The target was the immunity protein Imm1 from Plantactinospora.

Target sequence: MVAVGWGSSRWRAVGDVAELDALLAGLAVISTGPQVVGLYPPRFLEPGFRPGGQPGLPSLQLGLGHPMRGFLYWAGPHPSLGYELELPSWPAEVERIEFDYGGDPITCGPKLASVTPGAVRDAALEYAATGLRPTRVHWRDS

Starting nanobody, numbered sequentially along its chain: EVQLVESGGGVVQPGGSLRLSCVASRINYRLNVVAWYRQTPGNQRDWLATITSSGLIGYADSVKGRFTVSRDNAKNTVYLQMNSLRPEDTALYYCRDRENGYWGQGTLVTVSS

Folding the sequences together gives this model.
Amino acid sequence: MVAVGWGSSRWRAVGDVAELDALLAGLAVISTGPQVVGLYPPRFLEPGFRPGGQPGLPSLQLGLGHPMRGFLYWAGPHPSLGYELELPSWPAEVERIEFDYGGDPITCGPKLASVTPGAVRDAALEYAATGLRPTRVHWRDS
Amino acid sequence: EVQLVESGGGVVQPGGSLRLSCVASRINYRLNVVAWYRQTPGNQRDWLATITSSGLIGYADSVKGRFTVSRDNAKNTVYLQMNSLRPEDTALYYCRDRENGYWGQGTLVTVSS
Repeated sequence: MVAVGWGSSRWRAVGDVAELDALLAGLAVISTGPQVVGLYPPRFLEPGFRPGGQPGLPSLQLGLGHPMRGFLYWAGPHPSLGYELELPSWPAEVERIEFDYGGDPITCGPKLASVTPGAVRDAALEYAATGLRPTRVHWRDS
Repeated sequence: EVQLVESGGGVVQPGGSLRLSCVASRINYRLNVVAWYRQTPGNQRDWLATITSSGLIGYADSVKGRFTVSRDNAKNTVYLQMNSLRPEDTALYYCRDRENGYWGQGTLVTVSS
């Protein structure tokens, strides 16, 4: 079971990988643009739970819904940014990619948006199955 | 209870610069996602900028090119560098922890001749 968070205060528990895949596919196409989606341990849904701003909970943030690039951020005890070794060239006309973070338009360039949409999906599904930092991408300290 | 603490406000002439700082009141509370806001009397708080621990940054159109948000993870501190200040930038400036919703007390910035 994985807690999924998006938007200003939207939360949903998903019970398996297939349910997560369907939810992410919907969020990627029916939103008004790319957005940040958080994957968390199910205790994030418990009433009164407060993570306390502490690193250490195995959580994954996704940049979801852009057709060419996304991002993966691991918020564990060793925060890290996911990347792929080989990516298509960043388009010259696109300076930055915007993702909605709960109403805040967050932007990044090619160094931070360093994975493909496929890698975002595959990493998210691995997290849903294991509860661990995905192994489908490389990681660097952030 | 955790509070955020802003500092660096003051009086400056138009065209001047100030750098604001945001820290947590507890040493062991890590700032992961921090946003800056400002407020004038009788008005809503306006969002200015957000920075995540992964380095994603966003700015409101009204401050793009003049304000820069940054962070120093070793010091657990978030900064707002404000350049080319104008009288309309006069406000109470707040930082906010976006993960848990904690606010600071605000720091006053006054831009006047």

All structures and binding outcomes here were computed, and none was measured in an experiment.

## Trial 1: Ser54, Ile57 and Asn100

We began with three mutations in the binder: glutamate in place of Ser54, leucine in place of Ile57 and glycine in place of Asn100. In CDR2, Ser54 rested against the target's Tyr73, and Ile57 hydrogen-bonded through its backbone to the target's Thr107. Asn100, in CDR3, only grazed the target's Pro51, Gly52 and Gly53.

Together they were predicted to impair binding severely. The variant could not be placed reliably on the target, and no single mutation could be blamed. The starting design remained our template, the best design so far.

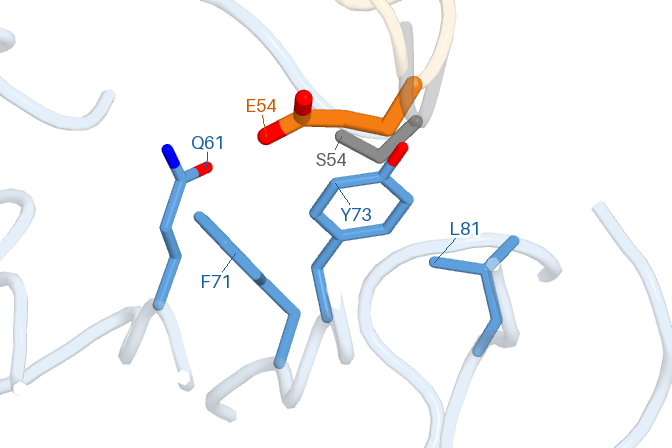
Glutamate (orange) in place of Ser54 (gray), with the target's Gln61, Phe71, Tyr73 and Leu81 in blue. Throughout, dashed lines are the polar contacts of just the one model drawn; the text goes by what most predictions agree on, which may be fewer bonds.

## Trial 2: Asn100

Next came valine in place of Asn100 alone, at that glancing contact with the target's Pro51 to Gly53.

Computed binding went down sharply, leaving no trustworthy pose. So light a contact hardly explained the loss, though asparagine may have supported the shape of CDR3 in a way valine could not.

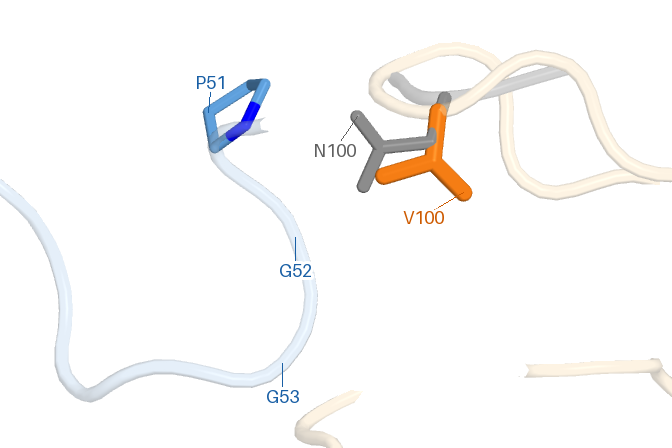
Valine in place of Asn100, near the target's Pro51, Gly52 and Gly53.

## Trial 3: Ser54

Then we had alanine in place of Ser54, the residue lying against the target's Tyr73.

This was predicted to improve binding, and the variant became the template. Alanine kept the contact with Tyr73. Serine's hydroxyl had made no hydrogen bond to the target, so a small nonpolar side chain probably suited the aromatic ring better.

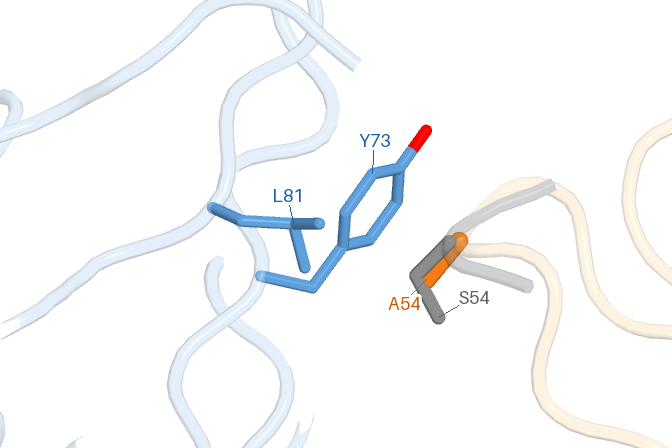
Alanine in place of Ser54, beside the target's Tyr73 and Leu81.

## Trial 4: Asn100

This trial put methionine in place of Asn100. In the new template, the asparagine leaned on the target's Arg50 and hydrogen-bonded to the backbone of Pro51.

The mutation was predicted to diminish binding greatly, and no dependable complex emerged. With valine and methionine faring alike, the position seemed to need asparagine's compact, polar character.

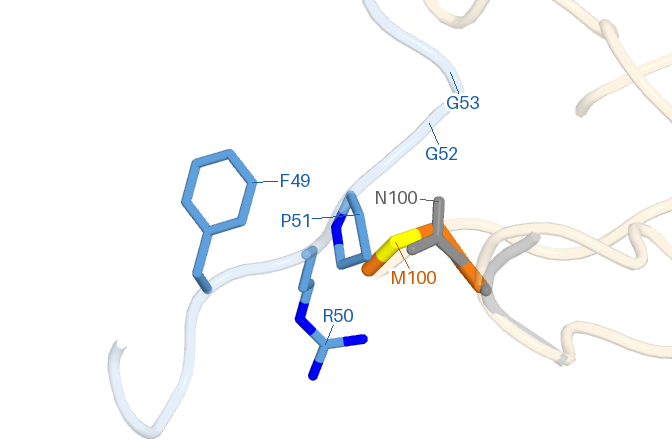
Methionine in place of Asn100, with the models superposed, near the target's Arg50, Pro51 and Gly52.

## Trial 5: Gly58

Back in CDR2, we had tryptophan in place of Gly58, which just brushed the target's Pro105 and Ile106.

Computed binding went down. Tryptophan reached the target's Ile106, Thr107, Cys108 and Leu112 and hydrogen-bonded to the Thr107 backbone, but the whole binder shifted. Its Thr50 lost the target's Asp104, which its Tyr37 picked up, and its Leu56 lost the target's Phe71. Adding a side chain here apparently displaced a better arrangement.

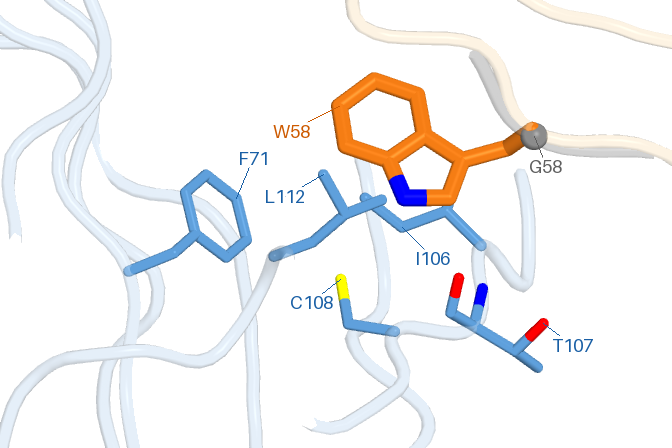
Tryptophan in place of Gly58, with the binders superposed, beside the target's Phe71, Ile106, Thr107, Cys108 and Leu112.

## Trial 6: Arg98

In CDR3, consider proline in place of Arg98. The arginine formed a salt bridge with the target's Asp104 and a hydrogen bond to the backbone of Gly102.

A steep fall in computed binding followed, with no credible pose. Proline could supply neither interaction, and its ring may also have distorted the loop.

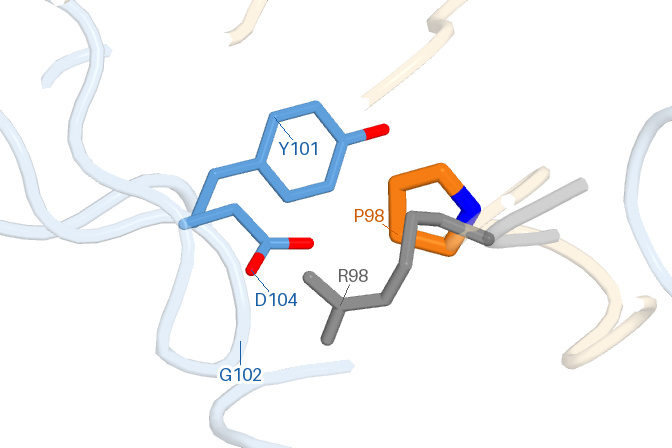
Proline in place of Arg98, near the target's Tyr101, Gly102 and Asp104.

## Trial 7: Tyr59

Next was glutamate in place of Tyr59, a CDR2 residue in only faint contact with the target's Pro105.

It was predicted to impair binding heavily, and the binder's position became uncertain. The contacts did not explain this. Tyrosine may have supported the nanobody's own structure, or added negative charge may have been unwelcome.

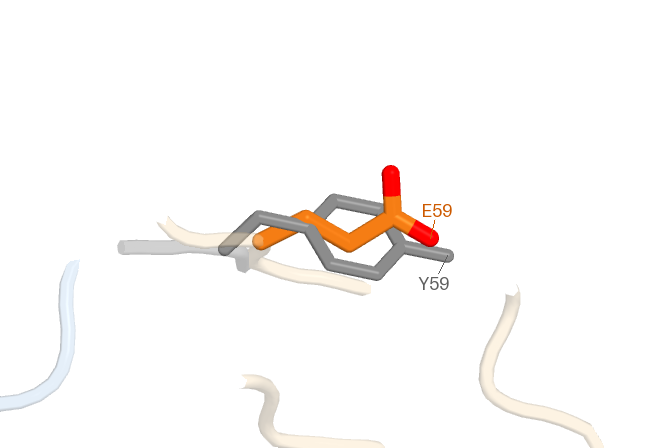
Glutamate in place of Tyr59, with no target residue close enough to be drawn.

## Trial 8: Val33

Moving to CDR1, we had alanine in place of Val33, which sat against the target's Tyr101.

This was predicted to boost binding greatly, and it was carried forward in the template. Alanine still touched Tyr101, and the binder's Thr52 now met that tyrosine too. Trimming the branched valine probably let the ring settle between CDR1 and CDR2.

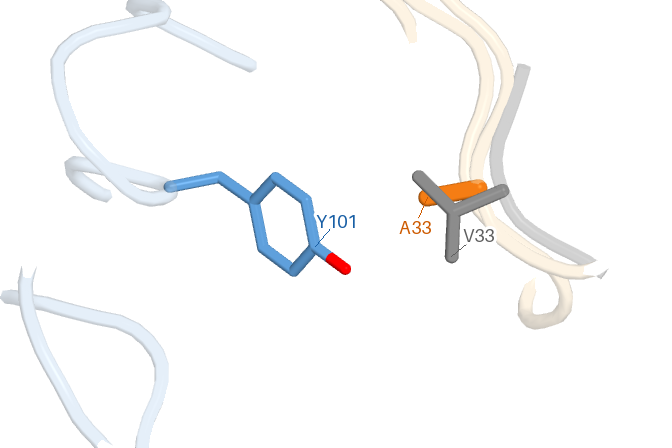
Alanine in place of Val33, next to the target's Tyr101.

## Trial 9: Ala54, Ile57 and Asn100

The opening combination returned on this template: glutamate in place of Ala54, leucine in place of Ile57 and glycine in place of Asn100. Ala54 touched the target's Tyr73, Ile57 was backbone-bonded to Thr107, and Asn100 skimmed the target's Arg50 to Gly53.

Computed binding again went far down, though this time there was a pose to inspect. Glutamate touched Tyr73, leucine preserved the bonds to Thr107, and glycine's backbone hydrogen-bonded to Arg50, while the binder's Leu56 lost touch with Thr107. These modest differences neither explained the drop nor singled out a mutation.

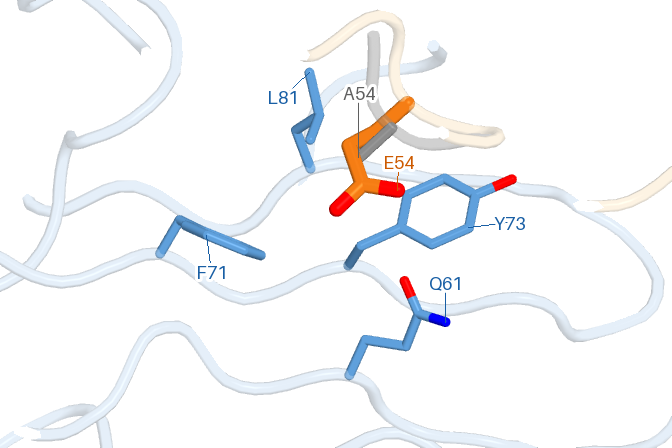
Glutamate in place of Ala54, among the target's Gln61, Phe71, Tyr73 and Leu81.

## Trial 10: Arg98

Now take lysine in place of Arg98. Besides its salt bridge to the target's Asp104, the arginine here lay against Tyr101 and hydrogen-bonded to the backbone of Tyr101 and Gly102.

Computed binding was essentially unchanged, and the template kept arginine. Lysine retained the salt bridge and the Tyr101 contact, but the hydrogen bonds to the backbone went, as did the contact between the binder's Leu56 and the target's Thr107. Set beside proline, this suggested that a long, positively charged side chain was what mattered.

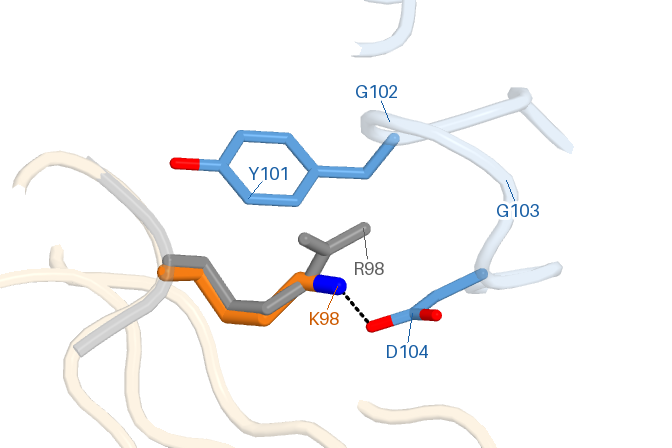
Lysine in place of Arg98, near the target's Tyr101, Gly102, Gly103 and Asp104.

## Trial 11: Asn32

Then came methionine in place of Asn32, a CDR1 residue that scarcely reached the target's Gly52.

Computed binding held about level, so the template stayed. Methionine was just as marginal against Gly52, and the binder's Leu56 again slipped off the target's Thr107. Neither side chain seemed to contribute much to the interface.

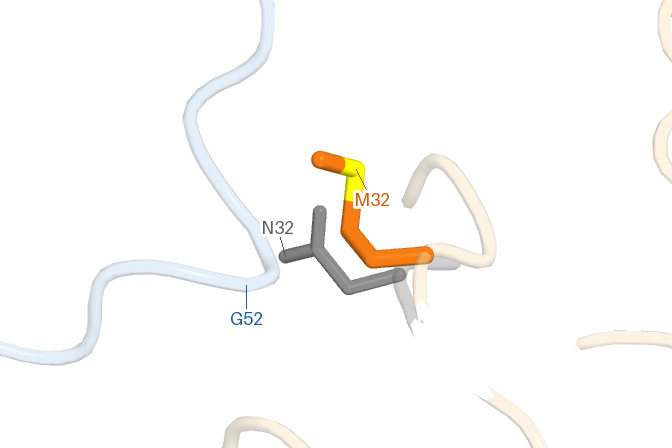
Methionine in place of Asn32, near the target's Gly52.

## Trial 12: Ala54

Here glutamate in place of Ala54 was tested by itself, at the contact with the target's Tyr73.

It was predicted to diminish binding drastically, and no convincing pose was found. A longer, charged side chain probably fitted badly against this largely aromatic patch. This mutation could have accounted for both triple variants, which left their leucine and glycine unjudged.

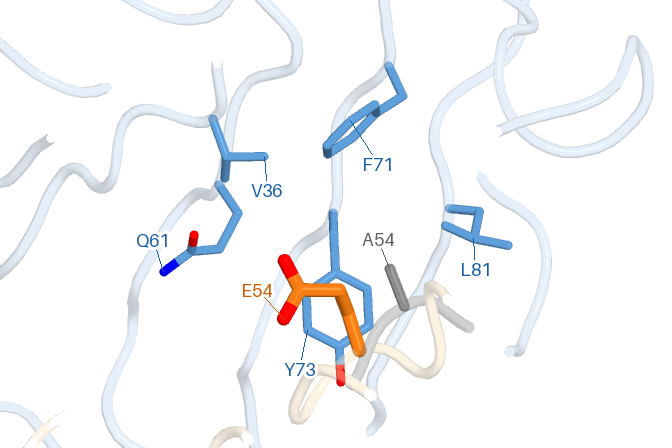
Glutamate in place of Ala54, with the target's Val36, Gln61, Phe71, Tyr73 and Leu81.

## Trial 13: Ala54

At the same spot beside the target's Tyr73, we next had tryptophan in place of Ala54.

Computed binding went down by a wide margin. Tryptophan did touch the target's Gln61, Tyr73 and Leu81, and the binder's Arg98 drew against Gly102 and Asp104. But the binder's Ser53 traded its packing with Tyr73 for a hydrogen bond, and its Leu56 left the target's Thr107. Taking serine, alanine, glutamate and tryptophan together, the likeliest reading was that only a small residue fitted well.

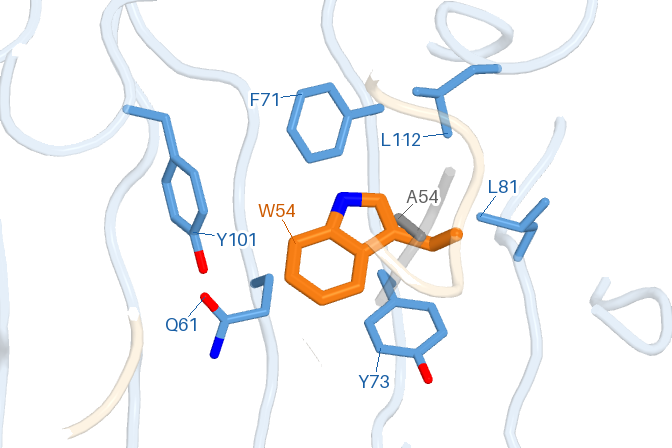
Tryptophan in place of Ala54, surrounded by the target's Gln61, Phe71, Tyr73 and Leu81.

## Trial 14: Asn28, Thr52 and Glu99

This trial changed each CDR: glycine in place of Asn28, isoleucine in place of Thr52 and glutamine in place of Glu99. Asn28 lightly touched the target's Gly53 and Pro55, Thr52 rested on its Tyr101, and Glu99 hydrogen-bonded to that same tyrosine.

The combination was predicted to improve binding, and all three mutations entered the template. Gly28 stayed peripheral, Ile52 bridged the target's Tyr101 and Ile106, and Gln99 lay against its Pro51. The binder's Arg30 gained a backbone hydrogen bond with the target's Gly52, its Ala54 reached Phe71, and its Leu56 gained Phe99 while losing Leu112. Fuller nonpolar packing was a plausible cause, but the credit could not be divided among the mutations.

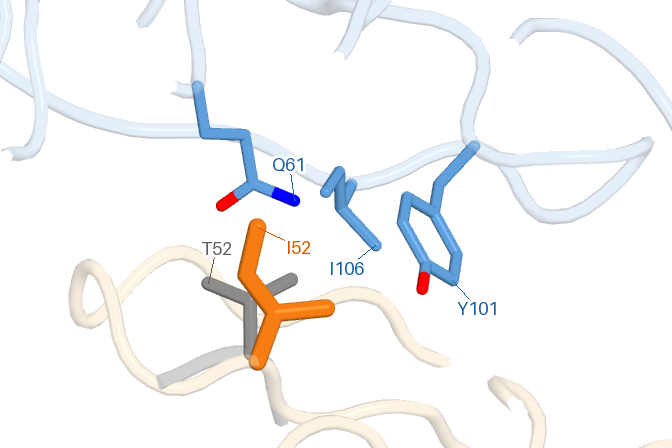
Isoleucine in place of Thr52, beside the target's Gln61, Tyr101 and Ile106.

## Trial 15: Gly58

We then had serine in place of Gly58, on the fringe of the target's Pro105 and Ile106.

Computed binding went down steeply. Serine touched Ile106 and hydrogen-bonded to the target's Thr107, yet the pose shifted, as it had with tryptophan. The binder's Trp47 and Thr50 lost their hydrogen bonds to the target's Asp104, which again passed to its Tyr37. Since small and large side chains both moved the binder, this arrangement seemed to depend on glycine.

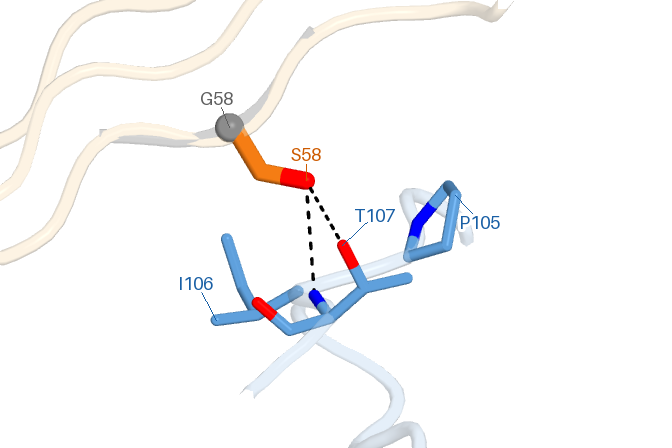
Serine in place of Gly58, with the binders superposed, near the target's Pro105, Ile106 and Thr107.

## Trial 16: Thr50

This trial put histidine in place of the binder's Thr50, which hydrogen-bonded to the target's Asp104 and nestled against both Asp104 and Ile106.

The mutation was predicted to impair binding profoundly, and the complex could not be modelled with confidence. The bulkier ring probably could not reproduce threonine's hydrogen bond in the space available.

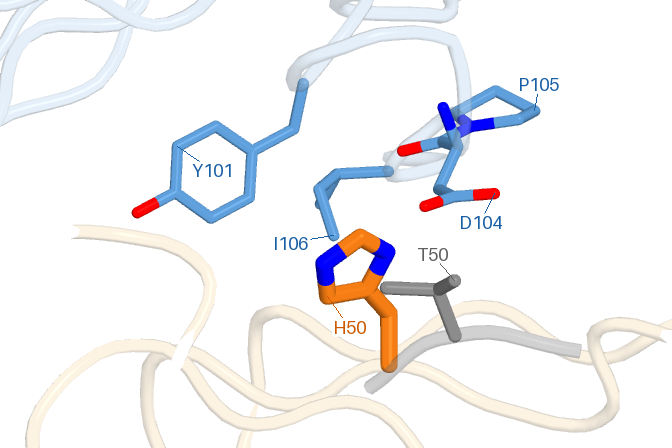
Histidine in place of Thr50, near the target's Tyr101, Asp104, Pro105 and Ile106.

## What the target wanted

The best design came from trial 14 and carried Gly28, Ala33, Ile52, Ala54 and Gln99. Its interface was confidently modelled, and its computed binding was far above that of the start.

Final nanobody: EVQLVESGGGVVQPGGSLRLSCVASRIGYRLNAVAWYRQTPGNQRDWLATIISAGLIGYADSVKGRFTVSRDNAKNTVYLQMNSLRPEDTALYYCRDRQNGYWGQGTLVTVSS

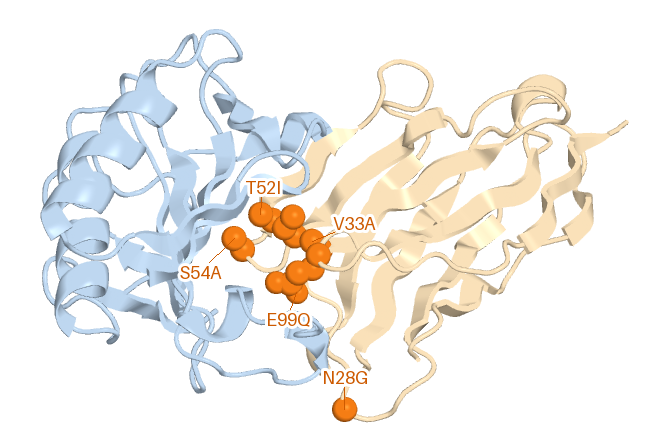
The whole final complex, with the target pale blue, the binder pale orange and the side chains that differ from the start as orange spheres.

The predictions favored surrounding the target's Asp104 with partners: arginine or lysine at binder position 98 for the salt bridge, and Thr50 and framework Trp47 for hydrogen bonds. Against the target's aromatic rings they favored small nonpolar residues, with Ala33 at Tyr101 and Ala54 at Phe71 and Tyr73.

Nearby, the binder's Ile52 and Leu56 covered nonpolar surface around the target's Ile106, and the backbone of its Ile57 paired with Thr107. The binder's Tyr29, Arg30, Gln99, Asn100 and Tyr102 met the target's stretch from Arg50 to Pro55. Of these residues, only Asn100 was tested alone.

In the binder, the predictions argued against bulk or negative charge at 54, histidine at 50, proline at 98, glutamate at 59, and valine or methionine at 100. They also favored leaving Gly58 without a side chain, since new contacts there came at the expense of the modelled hold on Asp104.